# Fitting a minibinder to a chromosome segregation ATPase

The binder covered a largely helical surface of a chromosome segregation ATPase from Actinopolymorpha, where aromatic and aliphatic side chains lay among glycines, alanines and scattered charges. All structures and outcomes here were computed rather than measured, so each binding effect is a prediction.

Target sequence, possibly a single domain: MKAATPTGKAAVCARALAVQNSVGVLTAQDYTKVRNSQQNIAQVQKNLQSLQAVAPPEWKEQIAALSRAVSQLGKAIENLQGQATTAKAWQALGSAAEGVGKSTDNLRQSLSSTCPDLREGLAH

Starting binder, 63 residues long: SSRSERRRLIREAKREFMRVLRKVIKKVERRERGEEVDEEEAEEDEEEALAALFLYLLLAANA

Predicted structure:
Amino acid sequence: MKAATPTGKAAVCARALAVQNSVGVLTAQDYTKVRNSQQNIAQVQKNLQSLQAVAPPEWKEQIAALSRAVSQLGKAIENLQGQATTAKAWQALGSAAEGVGKSTDNLRQSLSSTCPDLREGLAH
Amino acid sequence: SSRSERRRLIREAKREFMRVLRKVIKKVERRERGEEVDEEEAEEDEEEALAALFLYLLLAANA
Repeated sequence: MKAATPTGKAAVCARALAVQNSVGVLTAQDYTKVRNSQQNIAQVQKNLQSLQAVAPPEWKEQIAALSRAVSQLGKAIENLQGQATTAKAWQALGSAAEGVGKSTDNLRQSLSSTCPDLREGLAH
Repeated sequence: SSRSERRRLIREAKREFMRVLRKVIKKVERRERGEEVDEEEAEEDEEEALAALFLYLLLAANA
């Protein structure tokens, strides 16, 4: 059984929706406030840990990749707000953003085959 | 088809973010070389890049 079983599917899909929603909140317009960014990043990481606990094995690397990308994004944002801005700091932001985008899209594709309701959840 | 359109919107948003980000990086590189940079214009470019980042990540999260 590689796909989630009927008893575990609801938990996987609910936690995947929580991850999706918290990534959306991470993009909130309060981006320039460092405190809010750290809280939003921590919430995404918490939701990813929760999903990891119930995820089938084929998703665990994708979840880990997204967690690493989100950590890199948080660090890049923090660096842009803390010190004199360098080209390397902006390049790191670009790389981190690309990583989050790619990892989110990869996980979403995997989730849509198991959790059809997530595709409709974007309309909520 | 709405999956297709959603993926296209994500690609376009990523492309736009990278375009604006390159603008910011080029201006920062000029400053690092000791060239004069209009700091108000640099701030505007940086704000544009952050807005494009928000749009890209929003679409990727909700698509």

Binder helix 1 lay against the target from T86 to E98, while helix 2 reached target T27, Y31, W90 and G101, among others. Below, residues belong to the binder unless marked as the target's.

## Step 1: K14E and I25Q

In helix 1, K14 formed a salt bridge with target E98, and I25 rested against target W90 and Q91. Grafting K14E and I25Q onto the starting design greatly loosened its predicted grip. The variant could not be placed reliably on the target. Charge repulsion, lost hydrophobic packing or both may have been responsible.

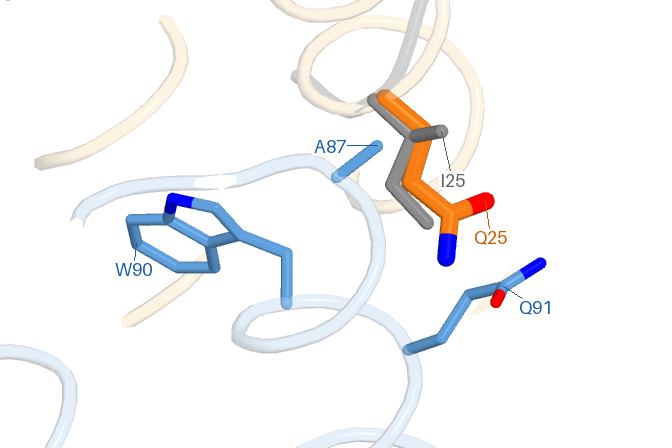
I25Q near target A87, W90 and Q91, with the old side chain gray, the new one orange and target residues blue. These views use one predicted model apiece and draw its polar contacts as dashes; the text goes by what most predictions agree on, which may be fewer bonds.

## Step 2: N62F

N62, at the end of helix 2, only grazed target L122. With N62F, predicted binding improved, and this became the running best. The ring lay against target Q20, V23, G24 and L122, probably burying surface that the small polar asparagine had left open.

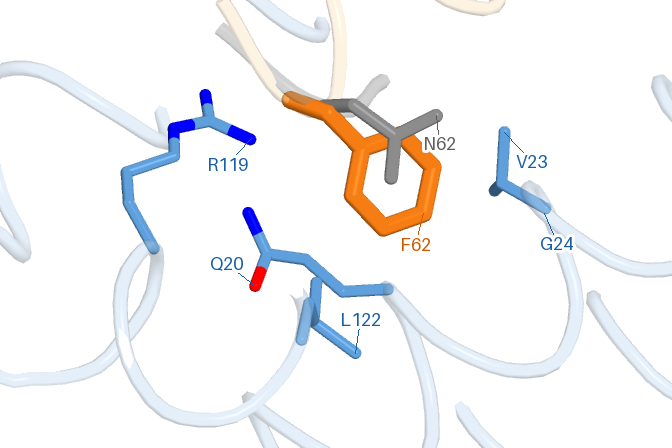
N62F beside target Q20, V23, G24 and L122.

## Step 3: R3E

R3, early in helix 1, had no lasting target contact. The R3E variant was predicted to bind about as well as the running best and was not kept. Glutamate found no stable partner either, suggesting that charge mattered little here.

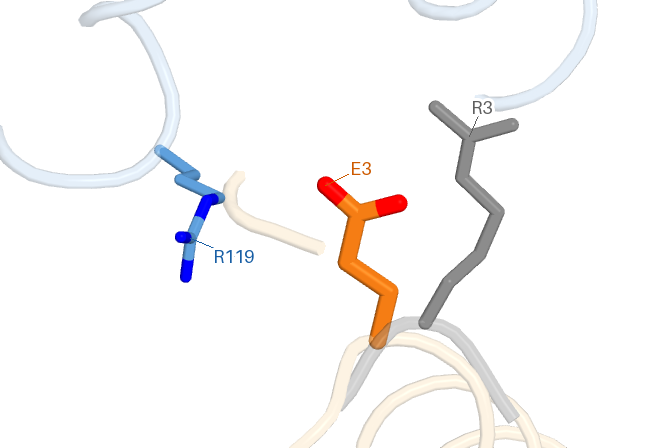
R3E with target R119.

## Step 4: L53F

L53 in helix 2 touched target L93 and A97. Adding L53F to the running best sharply weakened its modelled grip. The ring kept both contacts and reached target L73, and L50 met target W90, but Y56 left target G101. The extra bulk may have disturbed how the helix sat.

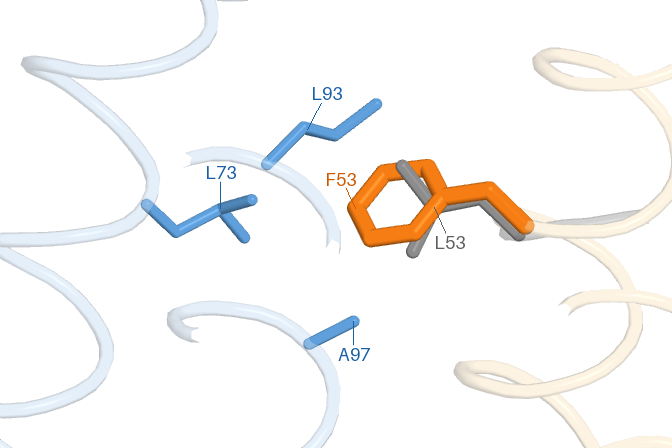
L53F among target L73, L93 and A97.

## Step 5: K14D

K14 paired with target E98 but also lay near the positive target K102. With K14D, computed binding held steady, and lysine stayed. Aspartate touched target E98 despite their like charges, and Y56 also met that residue. The salt bridge seemed dispensable, making I25Q the likelier cause of the loss in step 1, though it was never tried alone.

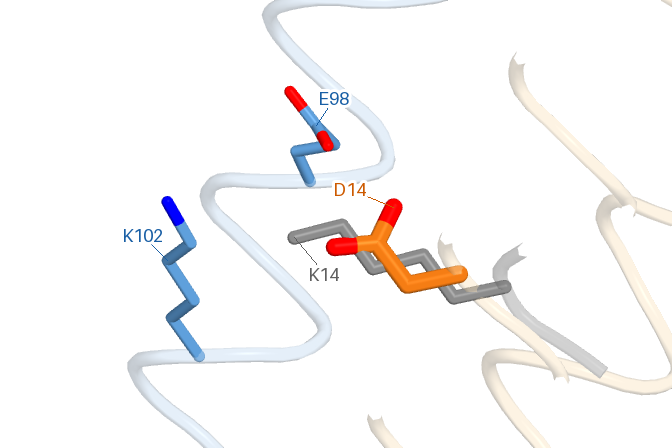
K14D near target E98 and K102.

## Step 6: F54L

F54 in helix 2 lay against target L26, T27 and Y31. The F54L variant roughly matched the running best in predicted binding and was not adopted. Leucine retained target T27 and Y31, while L58 gained target L122. An aromatic ring appeared unnecessary here.

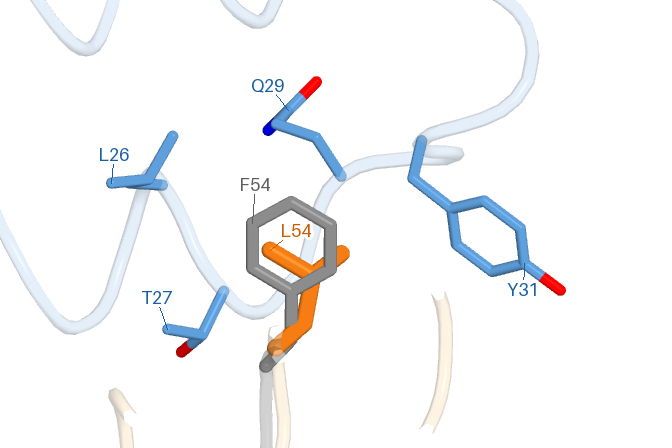
F54L beside target L26, T27 and Y31.

## Step 7: Y56E

Y56 in helix 2 covered target G101. Grafting Y56E onto the running best greatly loosened its predicted hold. Glutamate made no persistent contact, and K14 lost its packing and salt bridge with target E98. Glycine leaves a helix's backbone exposed, and a broad ring probably covered that flat patch better.

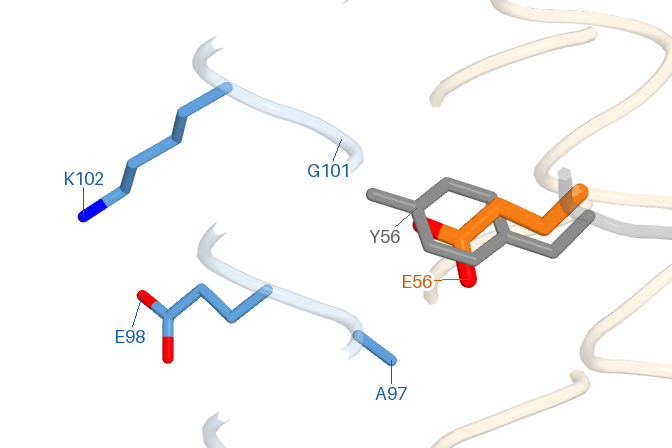
Y56E near target A97, E98, G101 and K102.

## Step 8: V28A

V28 in helix 1 touched target T86 and A87, where a loop met a helix. With V28A, modelled binding stayed level, and valine remained. Alanine kept only target A87, while L50 gained target W90, so a smaller side chain seemed tolerable.

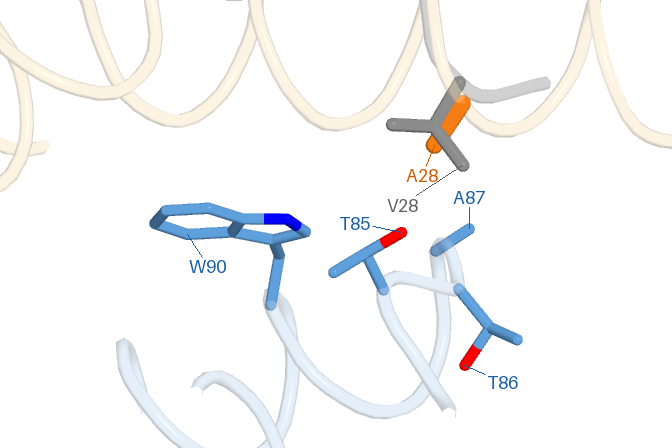
V28A near target T85, T86, A87 and W90.

## Step 9: V28I and A61T

V28 contacted target T86 and A87. Late in helix 2, A61 touched target V23 and made a backbone hydrogen bond to target Q20. The variant with V28I and A61T was predicted to bind worse than the running best.

Isoleucine added target T85 and W90, but E29 lost its contact with target A87, and E32 its hydrogen bond to that residue's backbone. Threonine touched target V23 and T104 without the bond to target Q20. Either larger side chain could have shifted the binder.

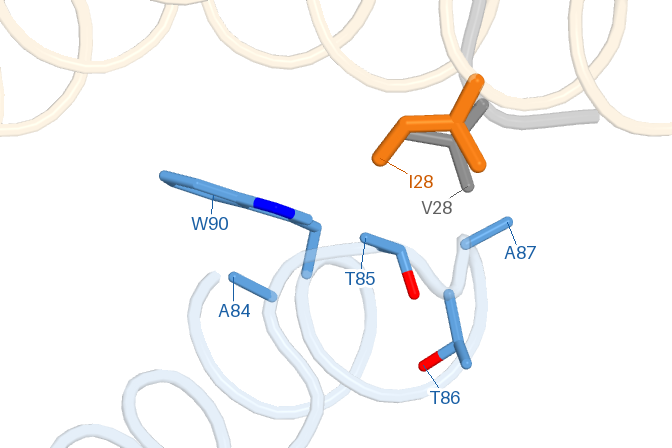
V28I beside target T85, T86, A87 and W90.

## Step 10: Y56L

Y56 still lay over target G101. Introducing Y56L sharply reduced the running best's computed grip. Leucine found no lasting contact, A51 left target Y31, and R3 approached the like-charged target R119. Since both acidic and hydrophobic replacements fared badly, tyrosine's shape and reach probably mattered.

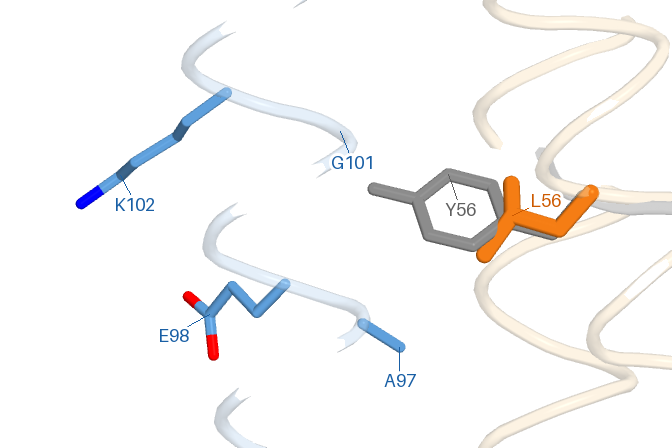
Y56L near target A97, E98, G101 and K102.

## Step 11: V28A and F54L

V28 met target T86 and A87, and F54 met target L26, T27 and Y31. With V28A and F54L together, predicted binding held steady, and the pair was set aside. The smaller residues gave up target T86 and L26, E29 left target A87, and L50 gained target W90. The lost contacts seemed to contribute little.

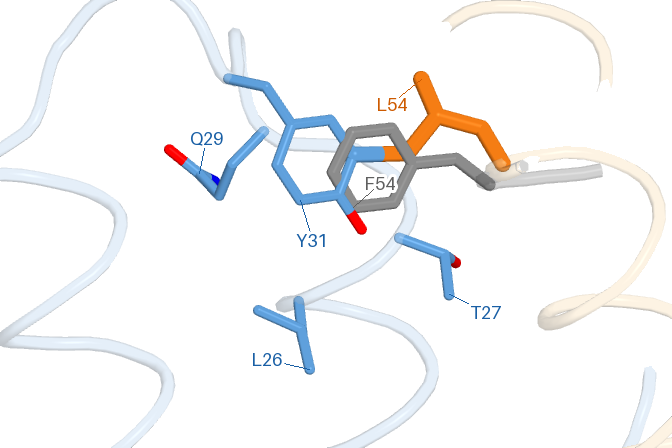
F54L, from the paired swap, beside target L26, T27 and Y31.

## Step 12: L21E

L21 in helix 1 leaned on target W90. The L21E variant was predicted to be a far worse binder than the running best. Glutamate still touched target W90 and hydrogen-bonded to the backbone of target G94, while A63 lost its backbone bond to target R108. The new bond probably could not repay the cost of burying a charge.

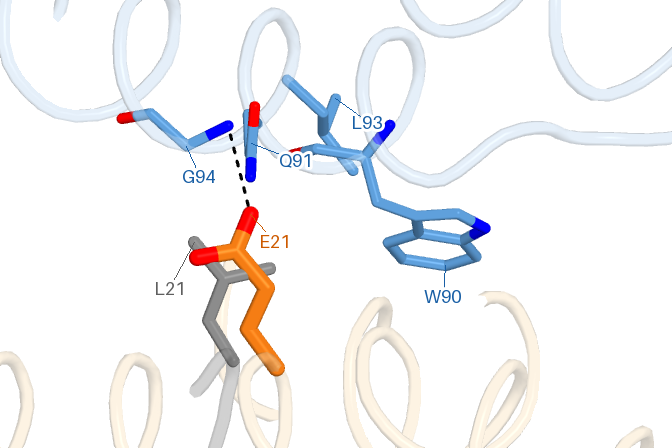
L21E near target W90, Q91, L93 and G94.

## Step 13: L21I

L21I replaced the same leucine, against target W90, with its isomer. Grafting it onto the running best loosened the modelled grip. Isoleucine touched target W90 and L93, but L53 lost target L93. Branching nearer the backbone may have upset neighbouring packing, so hydrophobicity alone seemed insufficient.

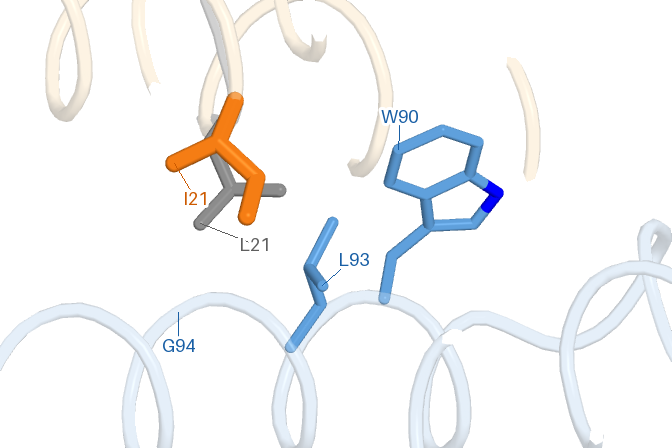
L21I near target W90, L93 and G94.

## Step 14: F54Y

F54 rested on target L26, T27 and Y31. With F54Y, computed binding was about the same, and the running best stood. Tyrosine kept only target T27, while R6 met target R119. Again, phenylalanine's particular contacts appeared replaceable.

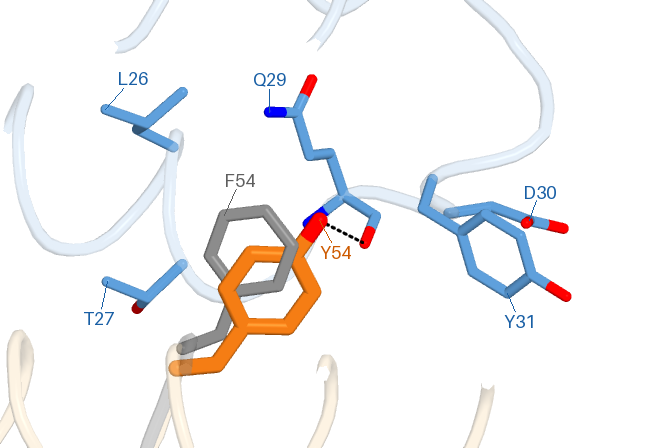
F54Y beside target L26, T27 and Y31.

## Step 15: E46Q and L58Y

In helix 2, E46 touched target W90 and L58 touched target T27. The variant with E46Q and L58Y was predicted to bind better than the running best and replaced it. Both positions kept their partners, so the contacts did not explain the gain. Removing a charge beside tryptophan or supplying a broader ring might have helped, but neither swap was isolated.

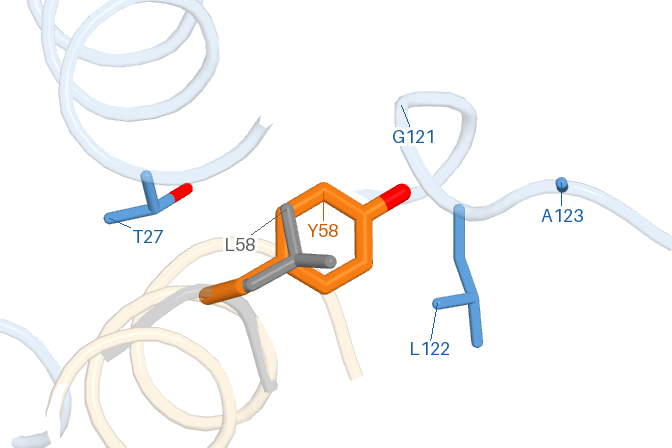
L58Y near target T27 and L122.

## Step 16: E29T and Y58S

E29 in helix 1 contacted target A87, and the new Y58 contacted target T27. Adding E29T and Y58S weakened the running best's predicted hold. Threonine only brushed target A87, while serine kept target T27. E32 gained target T86 and F54 gained target I77, but target E98 lost its salt bridge to K14 and its contact with M18, and Y56 left target G101. Either swap may have unsettled the wider interface.

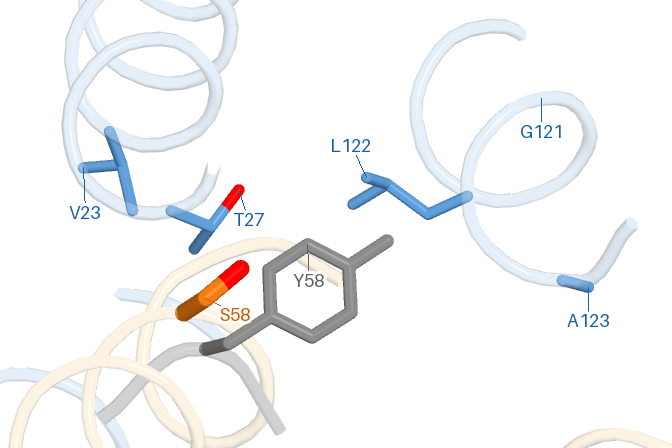
Y58S near target V23, T27 and L122.

## Step 17: F54L

F54 still touched target L26, T27 and Y31, now in a binder carrying Q46 and Y58. With F54L, predicted binding improved, and the swap was kept. Leucine settled against target Q29, Y31 and V34. Because this swap had been neutral in step 6, the changes from step 15 may have opened a different fit.

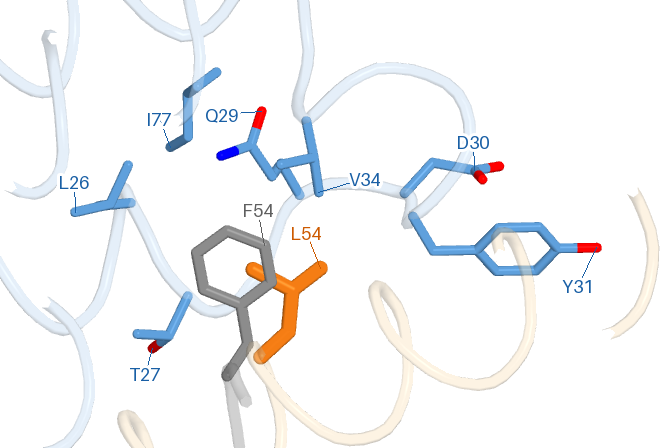
F54L among target T27, Q29, Y31 and V34.

## What this target wants from a binder

The overall best design carried E46Q, F54L, L58Y and N62F. It was predicted to bind far better than the start, and its interface was modelled with confidence.

Final sequence: SSRSERRRLIREAKREFMRVLRKVIKKVERRERGEEVDEEEAEEDQEEALAALLLYLYLAAFA

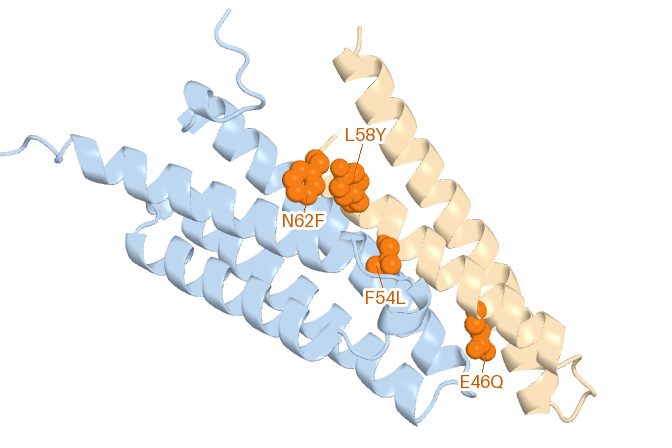
The final complex, with the target pale blue, the binder pale orange and side chains that differ from the start as orange spheres.

The predictions favored a closely fitted nonpolar centre: leucine at binder position 21 against target W90, leucine at 53 against target L93, and tyrosine at 56 over target G101. Isoleucine at 25 probably belonged to this group too. They also favored phenylalanine at 62, near target Q20 and G24, and the pair Q46 and Y58, alongside which leucine was preferred at 54.

Charge reversal at 3 or 14 and alanine at 28 were tolerated. The predictions argued against a charge or altered branching at 21, a bulky ring at 53, and loss of the ring at 56. They also disfavored K14E with I25Q, V28I with A61T, and E29T with Y58S. Across this surface, side-chain fit appeared to matter more than simply adding contacts.